The starting design is a nanobody with no settled place on its target, the archaeal type IV pilin N-terminal domain-containing protein from Methanosarcina. The model cannot dock it with confidence, so none of its residues has a dependable contact. Every structure and binding effect described here is predicted, and nothing has been measured.

Target sequence: MNSIDTPADSTHISVEEWVDAPSNTIYLRHVGGEPIYTKDLKINVNIDGETHVYSSANISENLGGKSFWELADVIEINTSKEWGRSVPDEDNVDVKLIDTESREVLPKCRISFSP

Starting nanobody: QVQLQESGGGLVQAGGSLRLSCAASGIIFSINSVAWYRQTPGKQRERIAIILSRGRTGYVDSVKGRFTISRDDAKNTMYLQMNSLIPEDTAVYYCNLSDYGGVTQREFWGRGTQVTVSS

Structure prediction before any mutation:
């Protein structure tokens, strides 16, 4: 093995996540790890216990038609526009990145901005 | 010690083809993303093709349809097939491996191979 990991070595992604409550927008910036093929990705956003899906097509369009979500790219999810849902604060939002081919949650390392 | 060695560059007439190779030692391609970059003097290196650990490929628009990245995991070697070459493809081409498996991300680079396309 070239590295020390869990027994099932997997791709890691580092994501900077933040919320702008006044605009009802969740931001996801790719800040490390392998580029993610957008057709293999969907995002489950849980807000106060309710799960909403941001599809692969939504992600690709959000990224200007790019095939990959990669370093420095930001996905912006306007929850009121997408789902008619306000975002209360970061503590009540859980984001899961889902591999649509395997249907597994992608392991991610969440990185947040300091206030 | 990780080493990446490019080969297959050279002088070619416009419209011609070349196949670049990148052989790796000390690290395994199949569990990492590997990419080809190119650089002209005075400009930043540009990633032109990538193949992800799971096999998905991506290209910049300027080479889409003309270049094909592939790898042979048994030989621990990556390739770039370059067809329909134009003078704007003249550059030094670099092999890159990005290792995301450890605590910190590591990048490795080959020494580069010159491709010169004459009109």
């Amino acid at each position: 093995m070239n590295s020390i990991d869990t027994p099932a070595d997997s791709t890691h992604i580092s994501v900077e996540e933040w919320v702008d409550a006044p605009s009802n927008t969740i931001y996801l910036r790719h800040v490390g790890g392998e580029p993610i093929y957008t057709k293999d990705l969907k995002i489950n956003v849980n807000i106060d216990g309710e799960t909403h899906v941001y599809s692969s097509a939504n992600i690709s369009e959000n990224l200007g038609g790019k095939s990959f979500w990669e370093l420095a790219d930001v996905i912006e999810i306007n929850t009121s526009k997408e789902w008619g849902r306000s975002v209360p604060d970061e503590d009540n939002v859980d984001v899961k990145l889902i591999d649509t081919e395997s249907r597994e949650v992608l392991p991610k390392c969440r990185i947040s901005f300091s206030p | 010690q990780v080493q990446l060695q490019e080969s297959g560059g050279g002088l070619v007439q416009a419209g011609g083809s070349l196949r670049l190779s990148c052989a790796a030692s000390g690290i395994i391609f199949s569990i990492n993303s590997v990419a080809w970059y190119r650089q002209t003097p005075g400009k930043q290196r540009e990633r032109i093709a990538i193949i992800l650990s799971r096999g998905r490929t991506g290209y910049v628009d300027s080479v889409k349809g003309r270049f094909t990245i592939s790898r042979d995991d048994a030989k621990n070697t990556m390739y770039l097939q370059m067809n329909s070459l134009i003078p704007e493809d003249t550059a030094v081409y670099y092999c890159n491996l990005s290792d995301y498996g450890g605590v910190t991300q590591r990048e490795f680079w080959g020494r580069g191979t010159q491709v010169t396309v004459s009109s």

Residues are numbered sequentially along each chain, without an antibody numbering scheme. Each mutant is made from the best design so far, the incumbent, and compared with it.

The first mutant carries Arg56→Met in the nanobody's CDR2, where the arginine has no known partner. It scores below the starting design. Methionine keeps a long, flexible side chain but gives up the charge, and the nanobody still has no reliable pose.

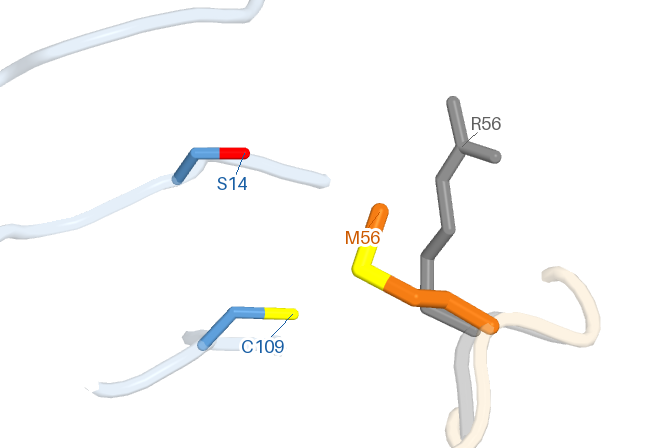
Arg56→Met near target Ser14 and Cys109, with the old binder laid onto the new pose, the old side chain in gray, the new one in orange and target residues in blue. Only one of the repeated predictions is pictured each time, with dashes for its possible hydrogen bonds; a bond that most other predictions lack is treated as absent in the text.

Ser53→Asn enlarges a small polar CDR2 residue, also without established contacts. Predicted binding is reduced. The placement stays uncertain, leaving no structural explanation.

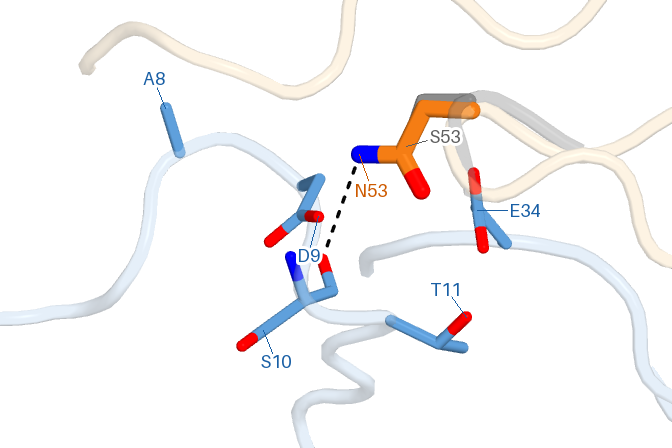
Ser53→Asn with target Ala8, Asp9, Ser10, Thr11 and Glu34, the old binder overlaid on the new pose.

Arg54→Tyr in CDR2 comes paired with Gly101→Arg in CDR3, and neither original residue has a defined partner. The pair is computed to be unfavorable. In effect, a positive charge moves from one loop to another without anchoring the nanobody.

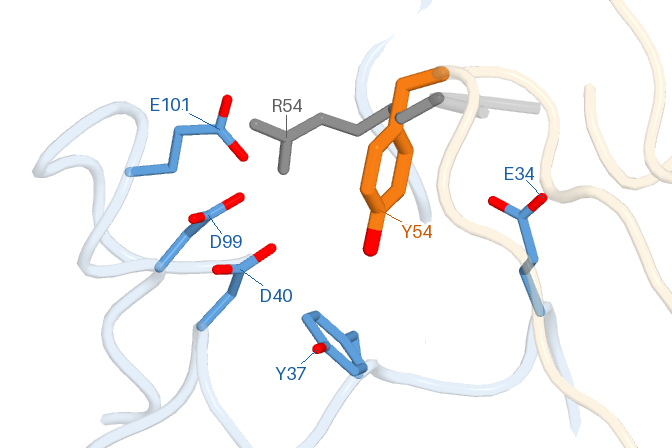
Arg54→Tyr with target Glu34, Tyr37, Asp40, Asp99 and Glu101.

Asn32→Leu makes a CDR1 position hydrophobic while Ile50→Asn makes a CDR2 position polar, again with no known contacts to start from. The result is a predicted loss. No convincing pose emerges, and the effects of the two substitutions cannot be separated.

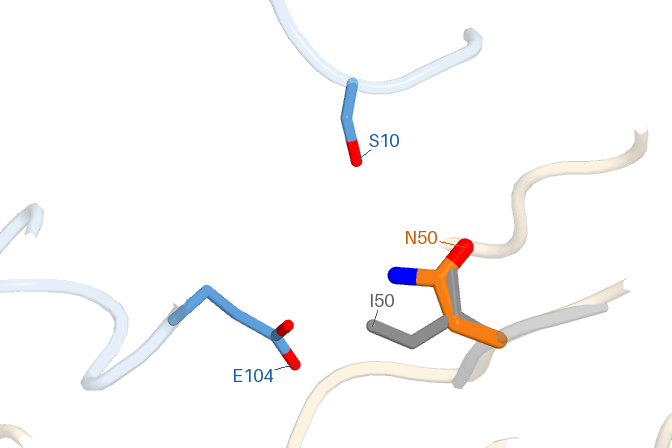
Ile50→Asn near target Ser10 and Glu104, with the old binder laid onto the new pose.

Arg56→Leu puts a branched hydrocarbon in place of the CDR2 arginine, which has no assigned contact. This mutant scores below the incumbent. Like methionine, leucine removes the charge and leaves the docking unresolved.

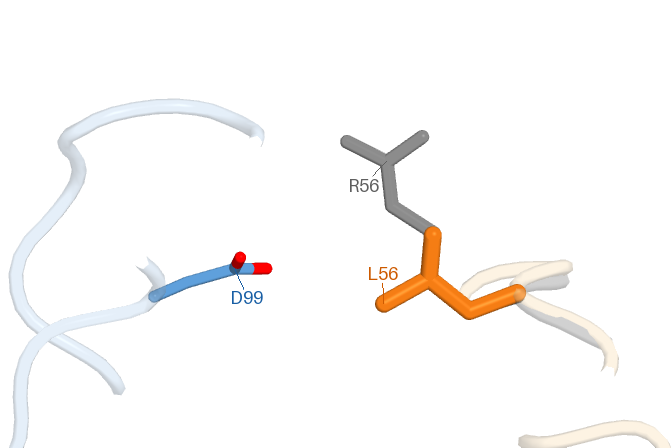
Arg56→Leu near target Asp99, the old binder superimposed on the new pose.

Gly102→Asp adds an acidic side chain to a CDR3 position with no known target neighbor. Predicted binding is reduced. The target is itself rich in acidic residues, but without a trustworthy pose, repulsion is only a guess.

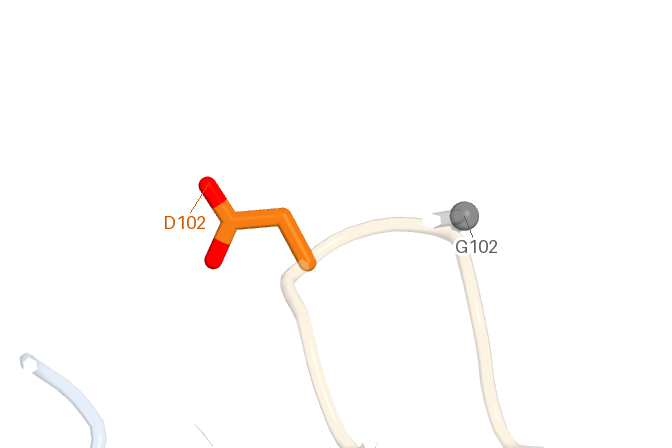
Gly102→Asp, with the old binder laid onto the new pose and no target residue close enough to draw.

Arg54→Tyr is next tried alone, still on the unplaced starting design. It is computed to be unfavorable. The pose remains uncertain, but the tyrosine evidently carries a cost even without Gly101→Arg.

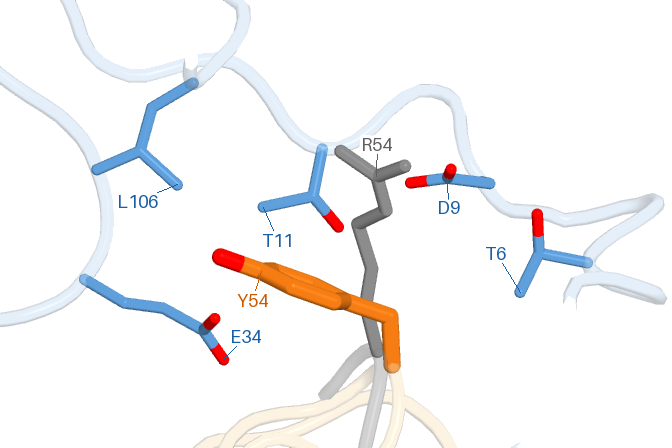
Arg54→Tyr with target Thr6, Asp9, Thr11, Glu34 and Leu106, the old binder overlaid on the new pose.

Leu52→Ile swaps a CDR2 residue with no established contact for its isomer. The predicted gain is large, and this mutant becomes the incumbent. The nanobody now has a defined pose, with Ile52 resting against the target's Glu34 and Phe68. Isoleucine branches closer to the backbone than leucine does, which may steady CDR2 or fit better between these two target loops. With no reliable earlier pose to compare, that remains an inference.

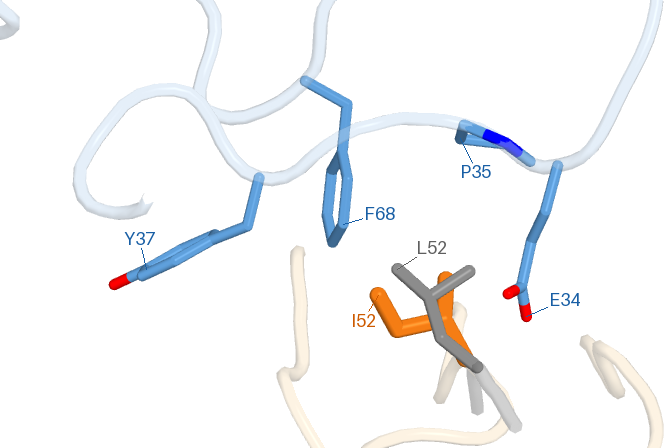
Leu52→Ile with target Glu34, Pro35, Tyr37 and Phe68.

Ser33→Asp in CDR1 and Tyr100→Leu in CDR3 are made together. In the incumbent, Ser33 hydrogen-bonds to target Glu34, and Tyr100 lies against target Gly33, Glu34 and Pro35. The mutant scores far below the incumbent, and the defined pose is lost. Aspartate would bring a negative charge up to Glu34, while leucine lacks the flat ring that covers this loop. Either change could be responsible, or both.

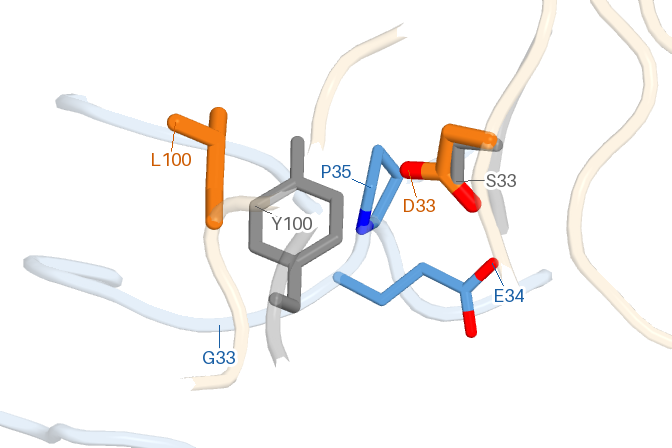
Ser33→Asp and Tyr100→Leu laid onto the earlier design's pose, with target Gly33, Glu34 and Pro35.

Arg56→Tyr alters a residue that now packs against the target's Tyr37 and Phe68 and forms salt bridges with its Asp40 and Glu101. Predicted binding is reduced. The tyrosine retains the aromatic neighbors, and it also packs against and hydrogen-bonds to Asp40, but the salt bridges are gone. Methionine, leucine and tyrosine have each fallen short here, the first two in an unplaced design, suggesting that the positive charge matters.

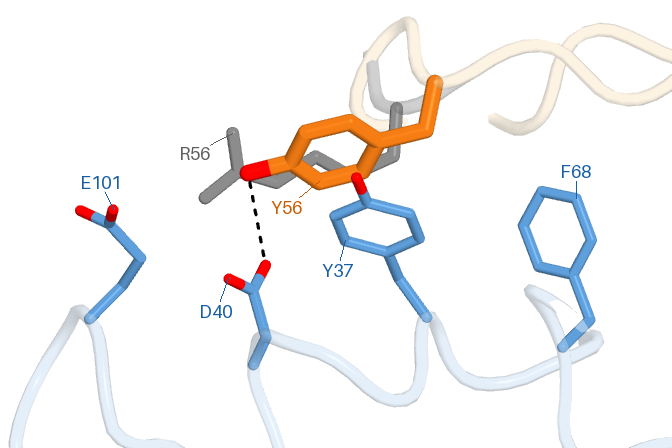
Arg56→Tyr with target Tyr37, Asp40, Phe68 and Glu101.

Thr57→Ala trims a CDR2 residue that only grazes target Tyr37 and Phe68. Predicted binding is improved, and Ala57 joins Ile52 in the incumbent. The alanine brushes the same residues just as lightly, so its own contacts do not explain the gain. The pose shifts, and perhaps the smaller side chain lets the loop settle differently.

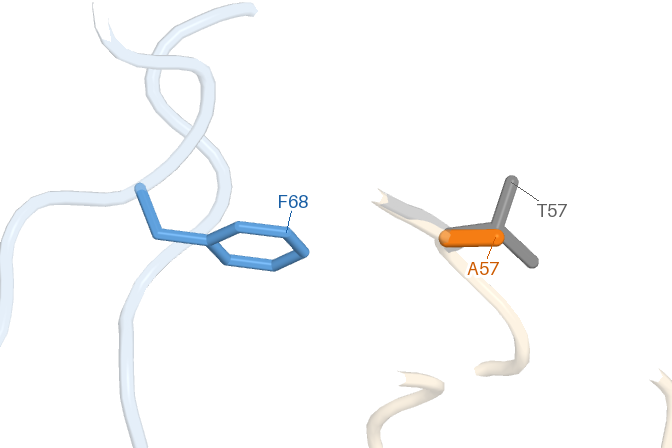
Thr57→Ala beside target Phe68.

Tyr100→Asp replaces the CDR3 ring that covers target Gly33, Glu34 and Pro35. The predicted loss is large, and the nanobody can no longer be placed with confidence. This substitution stands alone, so the effect belongs to position 100. Aspartate probably offers too little surface to pack on the glycine and proline, and its charge may also repel Glu34.

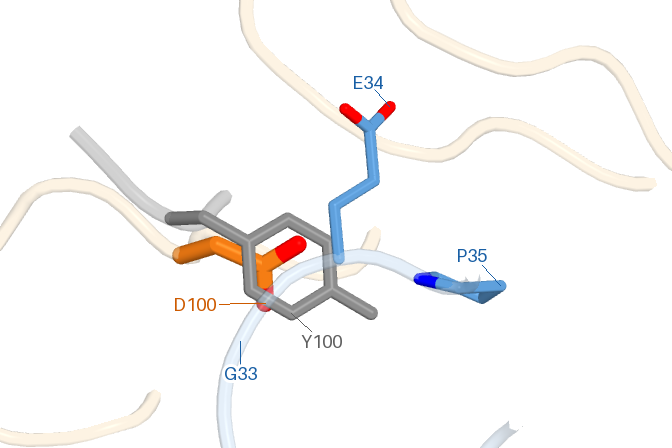
Tyr100→Asp laid onto the earlier design's pose, with target Gly33, Glu34 and Pro35.

Ile31→Asn in CDR1 is then combined with Tyr100→Asp. Ile31 touches target Ala8, while Tyr100 sits on the Gly33 to Pro35 stretch. The combination is computed to be strongly unfavorable, and again no reliable pose remains. Tyr100→Asp does this by itself, so little can be learned about Asn31 except that it offers no rescue.

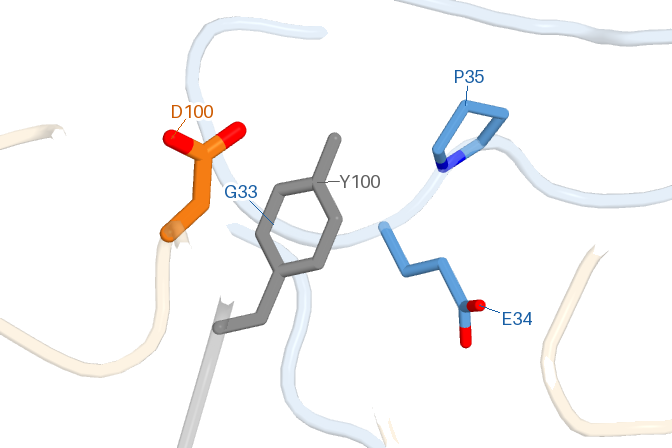
Tyr100→Asp from the double mutant, overlaid on the earlier design's pose with target Gly33, Glu34 and Pro35.

Gly58→Tyr adds a ring where CDR2 just brushes target Phe68, and Tyr100→Asn removes the ring lying on target Gly33, Glu34 and Pro35. This mutant scores far below the incumbent and has no dependable pose. Every mutant lacking Tyr100 has now lost its pose, whether the replacement is acidic, neutral and polar, or hydrophobic. Lost packing by the ring is the likeliest common cause, although Tyr58 may contribute here.

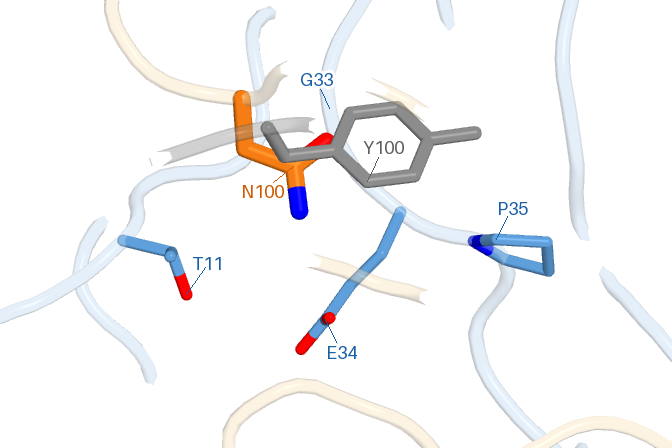
Tyr100→Asn with target Thr11, Gly33, Glu34 and Pro35.

Phe29→Ser changes a CDR1 residue with no consistent target contact, and Gly58→Asp gives a side chain to the glycine at the edge of target Phe68. Together they bring a predicted gain, and both enter the incumbent. Ser29 makes no lasting contact either, whereas Asp58 hydrogen-bonds to target Ser67 and packs against Ser67 and Phe68. A short carboxylate is a natural partner for a serine, so Asp58 is a plausible source of the gain. Neither substitution is tried alone, however, and Ser29 could act indirectly.

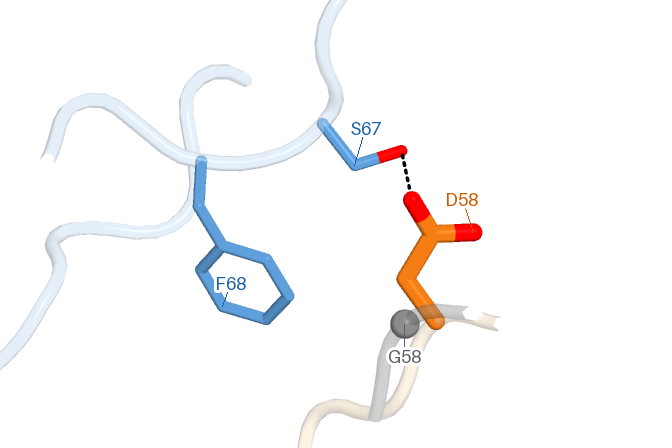
Gly58→Asp with target Ser67 and Phe68.

Arg54→Lys exchanges one basic residue for another, at a CDR2 position that forms salt bridges with target Asp40 and Asp99. Predicted binding is essentially unchanged, so the incumbent keeps its arginine. The pose shifts, but lysine pairs with the same aspartates. Given the earlier loss with tyrosine, albeit in an unplaced design, the charge seems to matter more than the group that carries it.

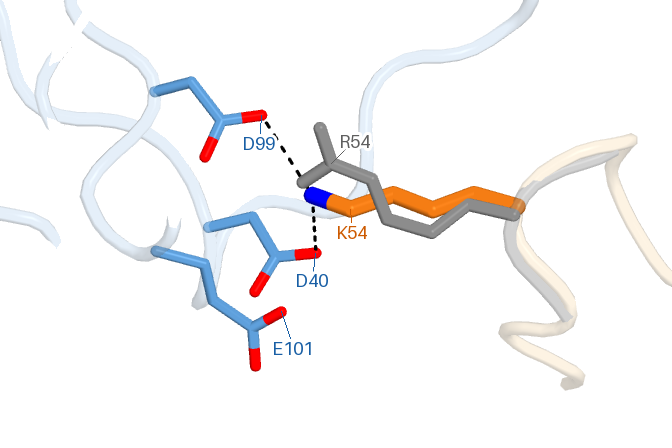
Arg54→Lys with target Asp40, Asp99 and Glu101.

The best design overall carries Phe29→Ser, Leu52→Ile, Thr57→Ala and Gly58→Asp. It scores far above the starting design, and its predicted interface is confident.

Final nanobody: QVQLQESGGGLVQAGGSLRLSCAASGIISSINSVAWYRQTPGKQRERIAIIISRGRADYVDSVKGRFTISRDDAKNTMYLQMNSLIPEDTAVYYCNLSDYGGVTQREFWGRGTQVTVSS

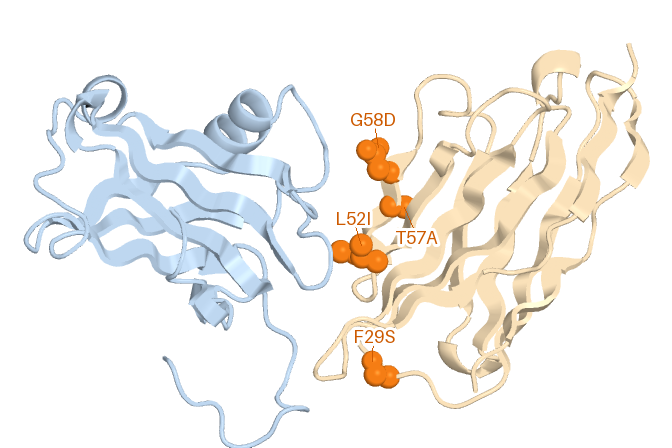
The final complex, with the target in pale blue, the binder in pale orange and the side chains that differ from the start as orange spheres.

The predictions favor a binder that works mainly through CDR2, on a site built almost entirely from target loops, with Asp99 contributed by a strand. At the center they favor branched hydrophobic side chains. The nanobody's Ile52 packs on target Glu34 and Phe68, and its Ile50 also rests on Phe68. The exact shape appears to count at position 52, where leucine gives no reliable pose.

Around target Glu34, the modelled interface combines packing with neutral hydrogen-bond partners. The nanobody's Ser33 and Ser53 both bond to it, Ser53 through its backbone as well, and Ile31 now packs against it. Tyr100 covers the target's Gly33 to Pro35 stretch, and this aromatic residue is the clearest one to keep.

The target's acidic patch favors positive charge, with binder Arg54 or a lysine reaching Asp40 and Asp99, and Arg56 reaching Asp40 and Glu101. Framework Arg47 adds a salt bridge to target Glu70, though it is never varied. Near target Phe68, the predictions favor a small alanine at binder position 57 and, less certainly, an aspartate at 58 to meet Ser67. They argue against neutral residues at 54 or 56, against asparagine at 53 (tried only before a pose emerges), and most strongly against trading Tyr100 for a smaller side chain, especially an acidic one beside Glu34.